# Reading the interface between a minibinder and a DUF6193 protein

The target is a DUF6193 family natural product biosynthesis protein from Streptomyces xanthochromogenes: MAEDLPHRTPQEDWEEVLALCRPPHRDGDEWTPTLWRLVQTASQDPLLRTLYPWIAVGQLHVARTADWLNKPDPYPSIAAAYGEFSVIAYPPGKGAVLLRTQSPAEAVAWTVNLIREEEFNKKA

The starting design is a helical minibinder of 92 residues: SAIAELQERIYELFKKEHPELREEMEGAAEEGSAESLVALMMIILENSINKKSVANYFRFEIKHLIEENEFSEEELEIFEEAMEELKKVIRQ

Co-folded model of the target and the binder:
Amino acid sequence: MAEDLPHRTPQEDWEEVLALCRPPHRDGDEWTPTLWRLVQTASQDPLLRTLYPWIAVGQLHVARTADWLNKPDPYPSIAAAYGEFSVIAYPPGKGAVLLRTQSPAEAVAWTVNLIREEEFNKKA
Amino acid sequence: SAIAELQERIYELFKKEHPELREEMEGAAEEGSAESLVALMMIILENSINKKSVANYFRFEIKHLIEENEFSEEELEIFEEAMEELKKVIRQ
Repeated sequence: MAEDLPHRTPQEDWEEVLALCRPPHRDGDEWTPTLWRLVQTASQDPLLRTLYPWIAVGQLHVARTADWLNKPDPYPSIAAAYGEFSVIAYPPGKGAVLLRTQSPAEAVAWTVNLIREEEFNKKA
Repeated sequence: SAIAELQERIYELFKKEHPELREEMEGAAEEGSAESLVALMMIILENSINKKSVANYFRFEIKHLIEENEFSEEELEIFEEAMEELKKVIRQ
């Protein structure tokens, strides 16, 4: 039993991410209110819904498998703070900011396009 | 060092959200050892509201740290024990 973890689906992970970000938010929480707007938008995107999301302190990440730690993908992440969204290039901590916007829809669309470009280039 | 750089990034990321921990975070960031890095992570994790999100971030950073650097067996053991503790938080 302890060795047999439930198989997770993208939908289960999006539900967890939504639950982590859902109001009410505490006073002084500078990340989660903005992140809540982002994850609501991102969870509805046809491409992102097929991927496995995870949250790392104000940032939304996605991967092709539930094992994102051991099988990472070189996809951008979206940082959310103070009503602003930043699309950030892989790798974490070093990647350039590719876009700053106040629109979660724009941030998601930009990220989706970059993911599609990355996946297309892998076949070259 | 790579440990000290990560400690500084962690401090900058969490200092506004955890002002009560400022002294502890500053002390750990100055030491720059594997033990001090893990201690900083666990203090922040214990005091975090969104523990799974914080644990995800720390596992991600430790994984990249190990992959991009060469560490002693003693240091690797410290990081591996931390990864197991963080995994327990994720699995709750």

The site centres on the target's W54–A56 strand and the following V57, flanked by E16 and by loops bearing R26, W31, W68, L69 and P92. The binder meets it mainly with helix 4, helped by helix 1 and loop residue 49.

Every structure and binding effect here is a computed estimate, and none has been measured. Each round makes substitutions in the template, meaning the best design so far.

## Round 1: K52Y

The binder's K52, on helix 4, forms a salt bridge with target E16. Carrying K52Y, the binder is predicted to bind better, and it becomes the template. Tyrosine hydrogen-bonds to E16 and also rests against target L20, so it probably gains by adding nonpolar contact while keeping a polar partner.

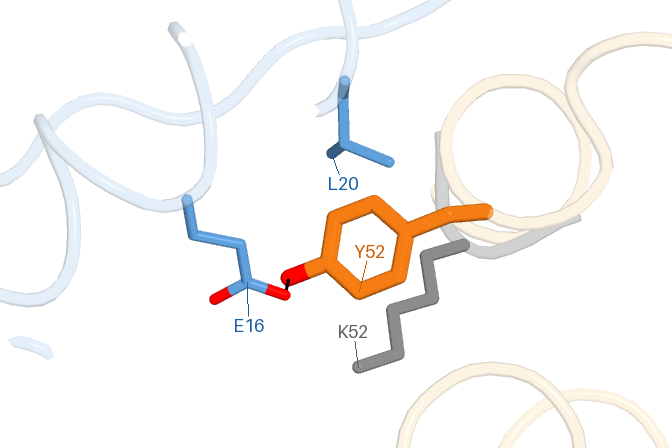
K52Y beside target E16 and L20, with the old side chain gray, the new one orange and target residues blue. In every panel, a dashed line is a polar contact in that particular model; the text counts only contacts that most of the models share.

## Round 2: N56R

On helix 4, the binder's N56 hydrogen-bonds to the backbone of target I55 and lies against target W68. If N56R is introduced, the predicted verdict is severe impairment, and the template stays. No reliable complex emerges. Asparagine is well shaped to pair with a strand's backbone, and the longer arginine may be hard to accommodate in this template.

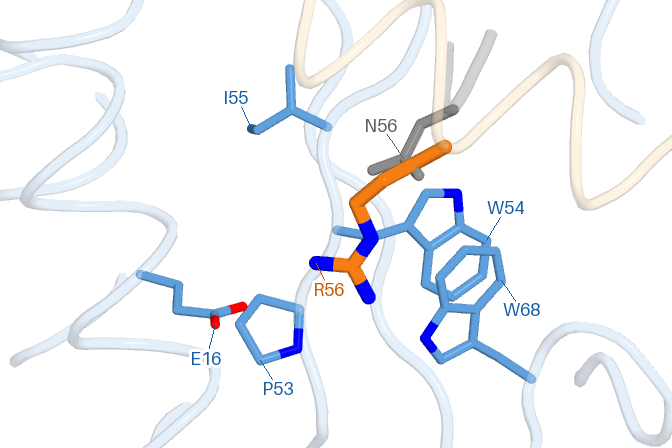
N56R near target W54, I55 and W68.

## Round 3: I49E

The binder's loop residue I49 lies against target R26 and D29. Should I49E be made, recognition is expected to deteriorate, so isoleucine stays. The binder's placement becomes uncertain. Glutamate could in principle pair with R26, but lost nonpolar contact and repulsion from D29 may matter more.

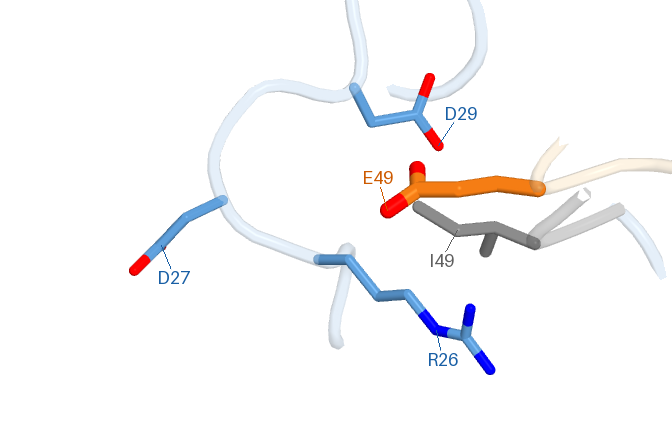
I49E near target R26, D27 and D29.

## Round 4: F14Y/K16L/R91L

On the binder's helix 1, F14 contacts target W31 and V57, and K16 grazes target E30. Its R91, on helix 5, meets target M1. The modelled interface for F14Y/K16L/R91L is far worse than the template's, and the set is dropped. With no trustworthy arrangement to inspect, the loss cannot be traced to one substitution.

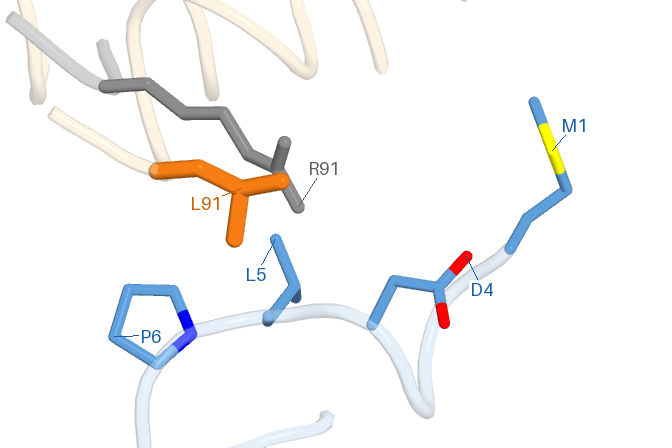
R91L near target M1, D4, L5 and P6.

## Round 5: N56K

The binder's N56 still holds the target's I55 backbone and touches W68. Carrying N56K, the binder is predicted to be greatly impaired, and asparagine stays. It finds no convincing position. Like arginine, lysine is long and charged, and seems a poor substitute for a compact amide in this template.

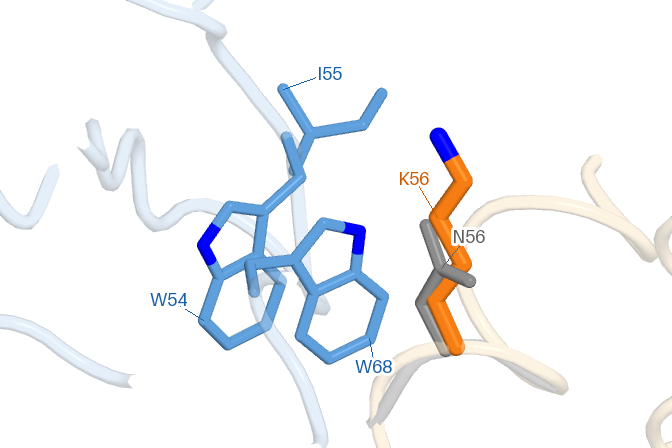
N56K laid onto the earlier design's pose, near target W54, I55 and W68.

## Round 6: E68Q

The binder's E68, on helix 4, forms a salt bridge with target K94. If E68Q is introduced, the predicted verdict is essentially no change, and the template is kept. Glutamine makes no lasting target contact. The bridge probably contributes little, as is common for charge pairs exposed to water.

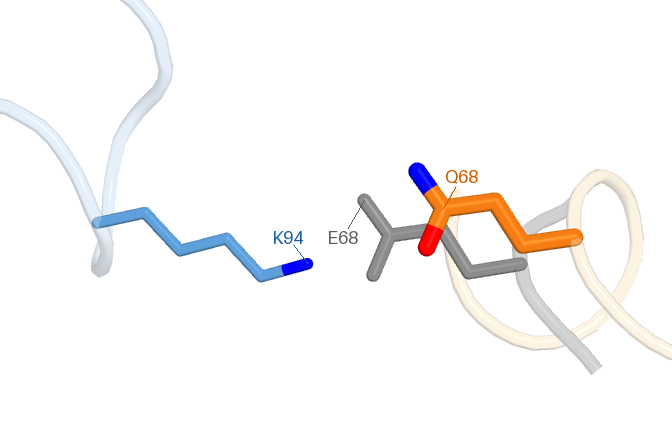
E68Q beside target K94.

## Round 7: R59Y/H64Y

On the binder's helix 4, R59 only brushes target W68 and L69, and H64 just reaches target P92. Should R59Y/H64Y be made, recognition is expected to improve greatly, and this becomes the template.

Y59 lies against target L69 and hydrogen-bonds to its backbone, while Y64 rests on target Y90 and P92. The binder also shifts: its L13, N56 and F60 gain contact with target W31, W54 and L69, respectively. Its Y52 loses the bond to target E16, F60 leaves P92, and K63 leaves L69. Replacing marginal contacts with aromatic packing plausibly explains the gain, though neither tyrosine is tested alone.

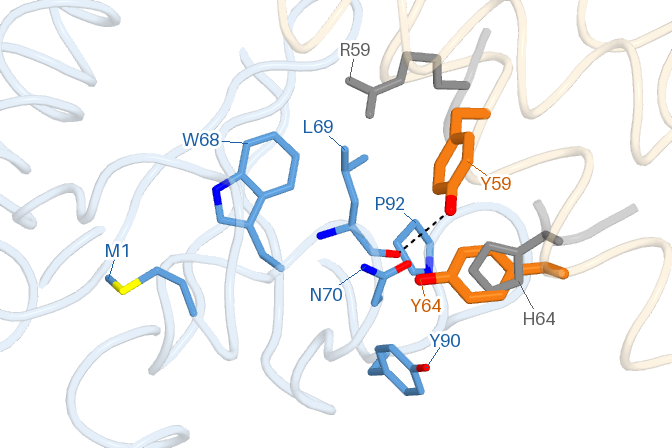
R59Y/H64Y near target W68, L69, Y90 and P92.

## Round 8: L13V/E17Q/N56R

The binder's L13 contacts target W31 and V57, and E17, also on helix 1, contacts W31. Its N56 binds the target's I55 backbone amid W54, A56 and W68. The modelled interface for L13V/E17Q/N56R is much worse, and the template stays.

The shorter V13 hardly reaches its partners, whereas Q17 keeps W31 and adds a hydrogen bond to target E30. R56 retains I55 and W68 but loses W54 and A56. Elsewhere, the binder's V54 gains target V57, but Y52 and Y57 lose packing and Y59 loses its backbone bond. Looser packing overall may be responsible.

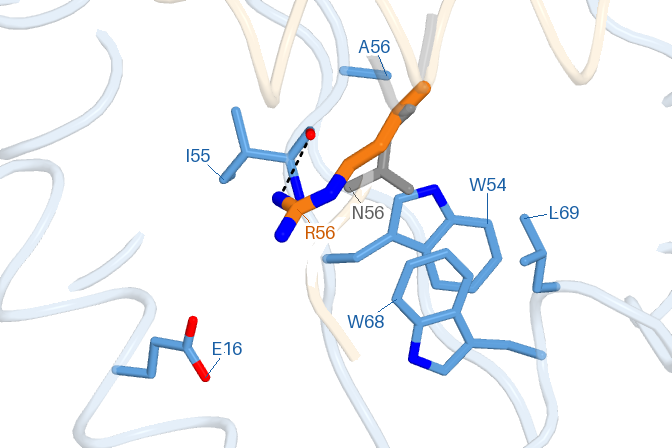
N56R near target W54, I55, A56 and W68.

## Round 9: E17Y/N50V/Y64W

The binder's E17 touches target W31, its loop residue N50 skims target I55, and its Y64 covers target Y90 and P92. Carrying E17Y/N50V/Y64W, the binder is predicted to be strongly impaired and is set aside. The complex is poorly defined. The larger rings might crowd the site, but no contacts are available to confirm this.

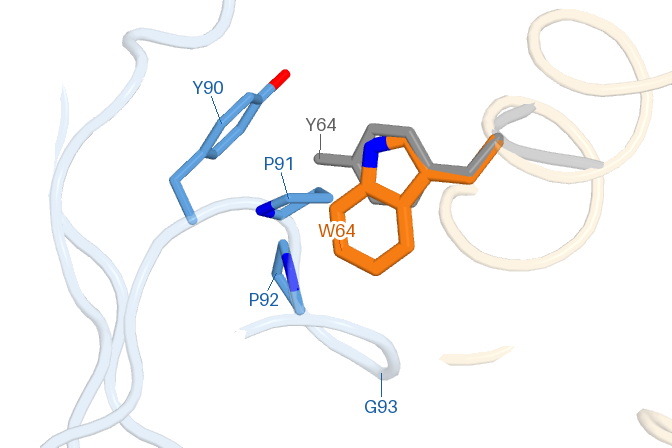
Y64W laid onto the earlier design's pose, near target Y90, P91 and P92.

## Round 10: E17L/R91Y

The binder's E17 rests on target W31. Its R91 contacts target L69 and hydrogen-bonds to the A66 backbone, close to the like-charged R8. If E17L/R91Y is introduced, the predicted verdict is impairment, and neither is kept.

L17 and Y91 retain W31 and L69, respectively, but the A66 bond disappears. The binder's Y59 also loses its backbone bond, and K63 leaves target P72. These losses may outweigh any relief of charge repulsion.

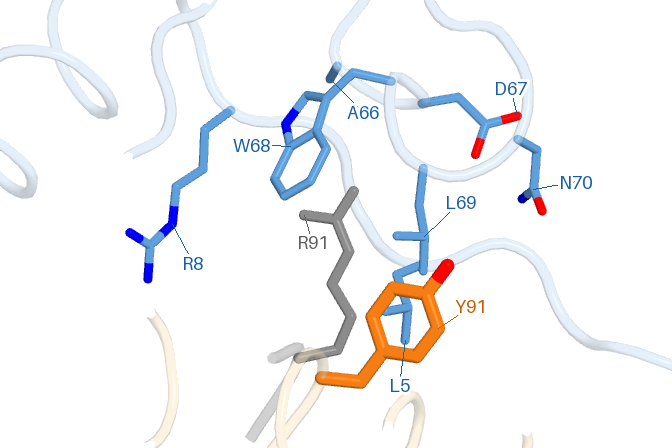
R91Y near target R8, A66 and L69.

## Round 11: N56R

In the shifted template, the binder's N56 sits among target W54, A56 and W68, bonded to the I55 backbone. Should N56R be made, recognition is expected to deteriorate sharply, so asparagine remains. No dependable binding mode appears, suggesting that this template also has difficulty accommodating arginine.

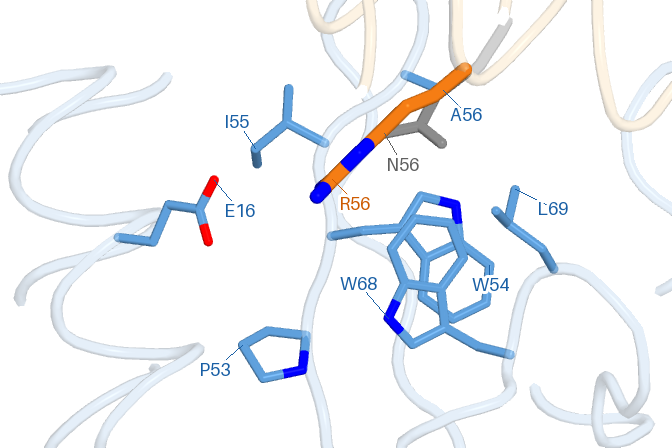
N56R among target W54, I55, A56 and W68.

## Round 12: E17Q/I49F/Y52K

The binder's E17 contacts target W31, I49 contacts target R26, and Y52 lies on target L20 and I55. The modelled interface for E17Q/I49F/Y52K is better, making this the new template.

Q17 hydrogen-bonds to target E30 and the G28 backbone while nestling against E30 and W31. An amide can donate hydrogen bonds and avoids glutamate's repulsion from this acidic loop. F49 stays on R26, where a ring may suit the flat, positive guanidinium group. K52 restores the salt bridge to target E16, which tyrosine stopped bonding to in round 7. All three may help, but their shares are unknown.

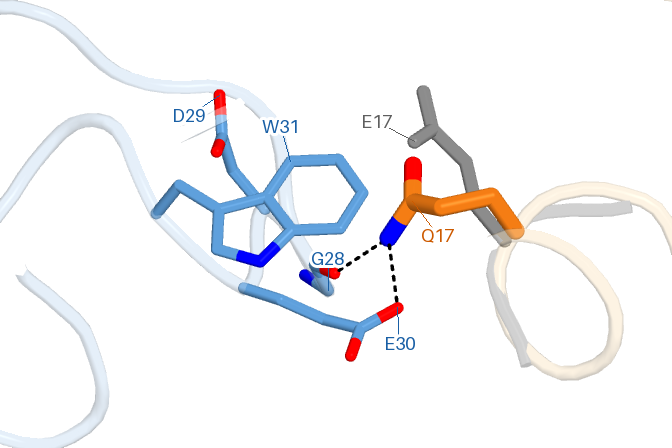
E17Q beside target G28, D29, E30 and W31.

## Round 13: N56R

The binder's N56 retains its bond to the target's I55 backbone and its contacts with W54, A56 and W68. Carrying N56R, the binder is predicted to be about unchanged, and the template stays.

R56 keeps all these partners except A56. The binder's Q17 gains a hydrogen bond to target R26, while K52 loses its salt bridge and S53 leaves target I55. Tolerance of arginine apparently depends on the surrounding design, though the contacts do not clearly show why.

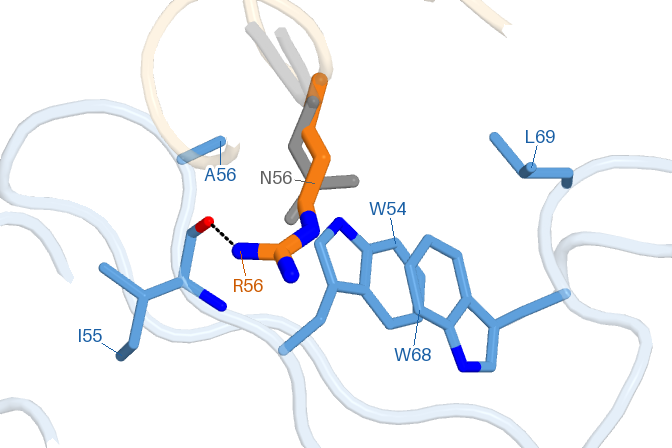
N56R near target W54, I55, A56 and W68.

## Round 14: N56D/F60A/E68D

On the binder's helix 4, N56 bonds to the target's I55 backbone, F60 contacts target W54, W68, L69 and P72, and E68 has no stable partner. If N56D/F60A/E68D is introduced, the predicted verdict is major impairment, and the set is discarded.

The binder cannot be placed reliably. Alanine removes a ring from a hydrophobic patch, and aspartate lacks asparagine's hydrogen-bond donor. Either could be costly.

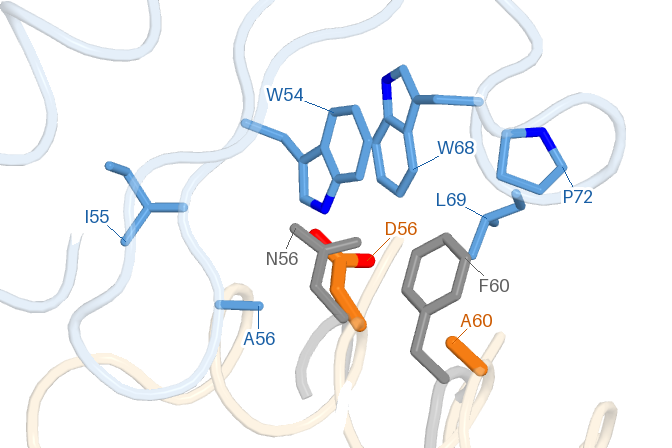
N56D and F60A near target W54, I55, W68, L69 and P72.

## Round 15: Q17K/Y57V/K63V

The binder's Q17 engages target G28, E30 and W31. On its helix 4, Y57 covers target A56 and V57, and K63 touches target P72. Should Q17K/Y57V/K63V be made, recognition is expected to deteriorate badly, so the template stands.

No credible docking results. Valine offers less reach and favors helices poorly, so two on helix 4 may hurt, as may losing the glutamine's bonds.

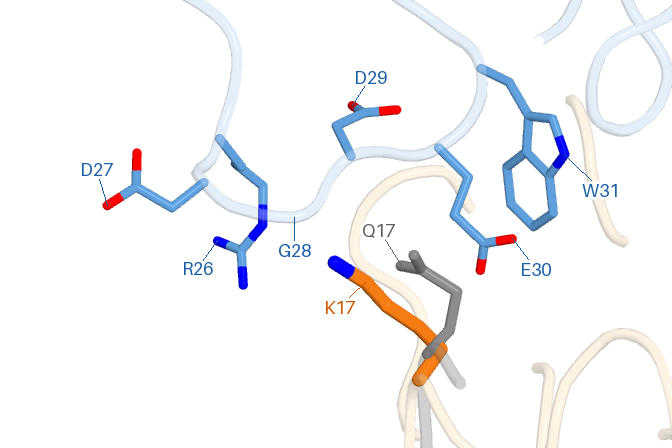
Q17K laid onto the earlier design's pose, near target G28, E30 and W31.

## Round 16: Y59P/E61D

The binder's Y59 rests on target L69 and bonds to its backbone, while E61, also on helix 4, grazes target G93. The modelled interface for Y59P/E61D is far worse, and both are dropped. The binding geometry is unresolved. Proline is the likelier cause, since it removes the tyrosine's contacts and tends to break helices, but it is not tested alone.

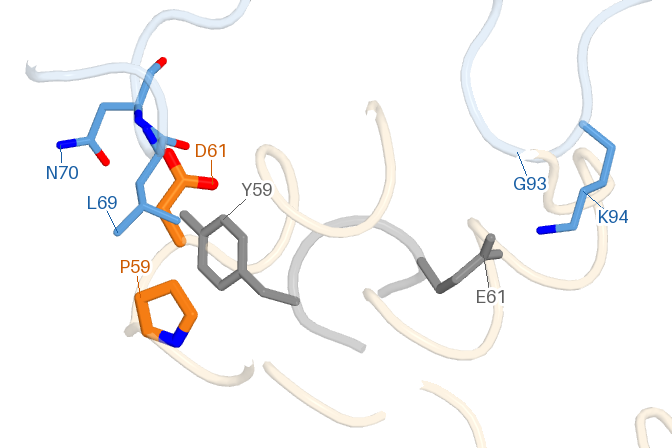
Y59P/E61D laid onto the earlier design's pose, near target L69, N70 and G93.

## Round 17: S53D

The binder's S53, on helix 4, touches target I55 and hydrogen-bonds to the target's V57 backbone. Carrying S53D, the binder is predicted to be impaired, so serine stays.

Aspartate keeps the bond but leans on target A56 and V57 instead of I55. The binder's Q17 loses its hold on target G28 and E30. A larger, charged group at this close contact may disturb the neighbouring fit.

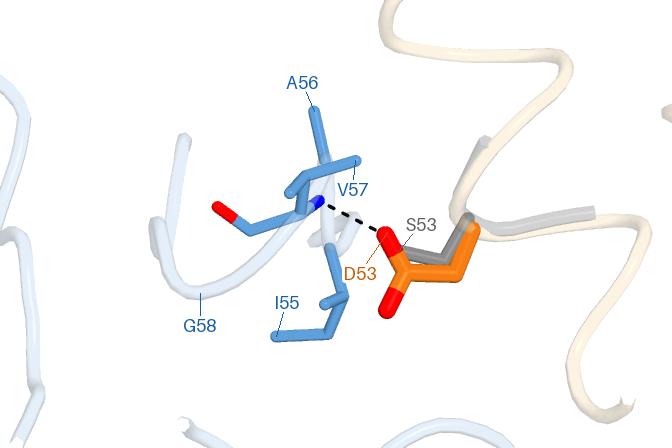
S53D beside target I55, A56 and V57.

## Round 18: Y57V/E67S/K87L

The binder's Y57 covers target A56 and V57. Its E67, on helix 4, has no persistent partner, and K87, on helix 5, lightly touches target L69 and N70. If Y57V/E67S/K87L is introduced, the predicted verdict is severe impairment, and the template is retained.

The complex is too uncertain to inspect. Y57V is shared with round 15 and removes the most substantial contact here, making it a suspect without proving the case.

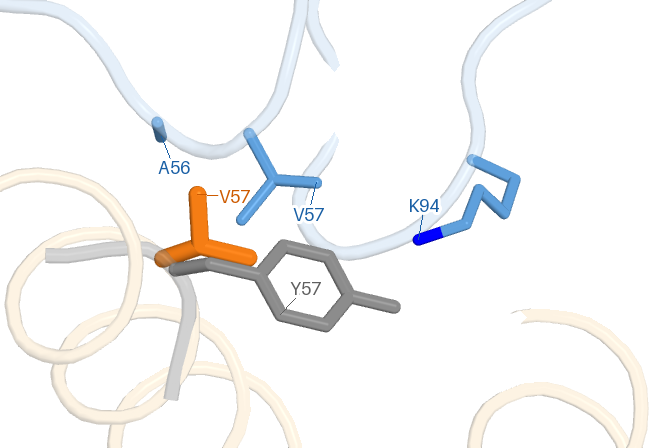
Y57V laid onto the earlier design's pose, near target A56 and V57.

## What this target wants from a binder

The best design comes from round 12 and carries E17Q/I49F/R59Y/H64Y, with lysine restored at 52. Its interface is confidently modelled, and it is predicted to bind far better than the start.

Final sequence: SAIAELQERIYELFKKQHPELREEMEGAAEEGSAESLVALMMIILENSFNKKSVANYFYFEIKYLIEENEFSEEELEIFEEAMEELKKVIRQ

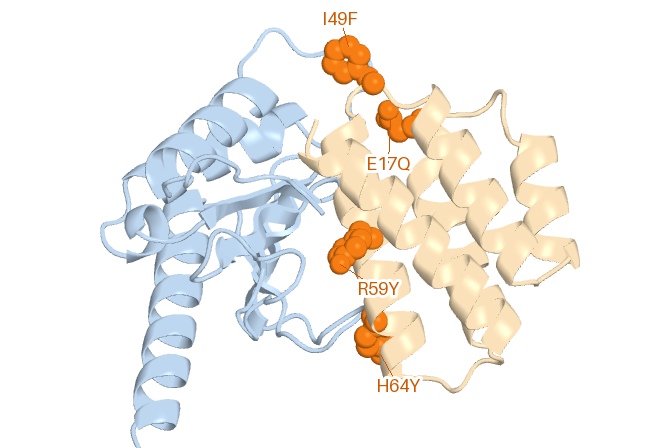
The whole final complex, with the target pale blue, the binder pale orange and side chains that differ from the start as orange spheres.

The predictions favor a helix 4 that combines compact hydrogen-bonding groups with aromatic packing. The binder's S53 and N56 hold the target backbone at V57 and I55. Its Y57 covers target A56 and V57, F60 fills the patch around target W54 and W68, and Y59 and Y64 reach target L69 and P92.

Around this core, they favor keeping the binder's L13 and F14 against target V57, a neutral amide at 17 facing target G28–W31, and a nonpolar residue at 49 against target R26. Position 52 can use tyrosine or lysine near target E16, depending on context, while the charge at binder position 68 appears dispensable.

The predictions argue against acids at binder positions 49 and 53, and against long basic residues at 56, which are neutral at best. On the less direct evidence of combined substitutions, they also discourage shrinking L13, Y57 or F60, or putting proline into helix 4.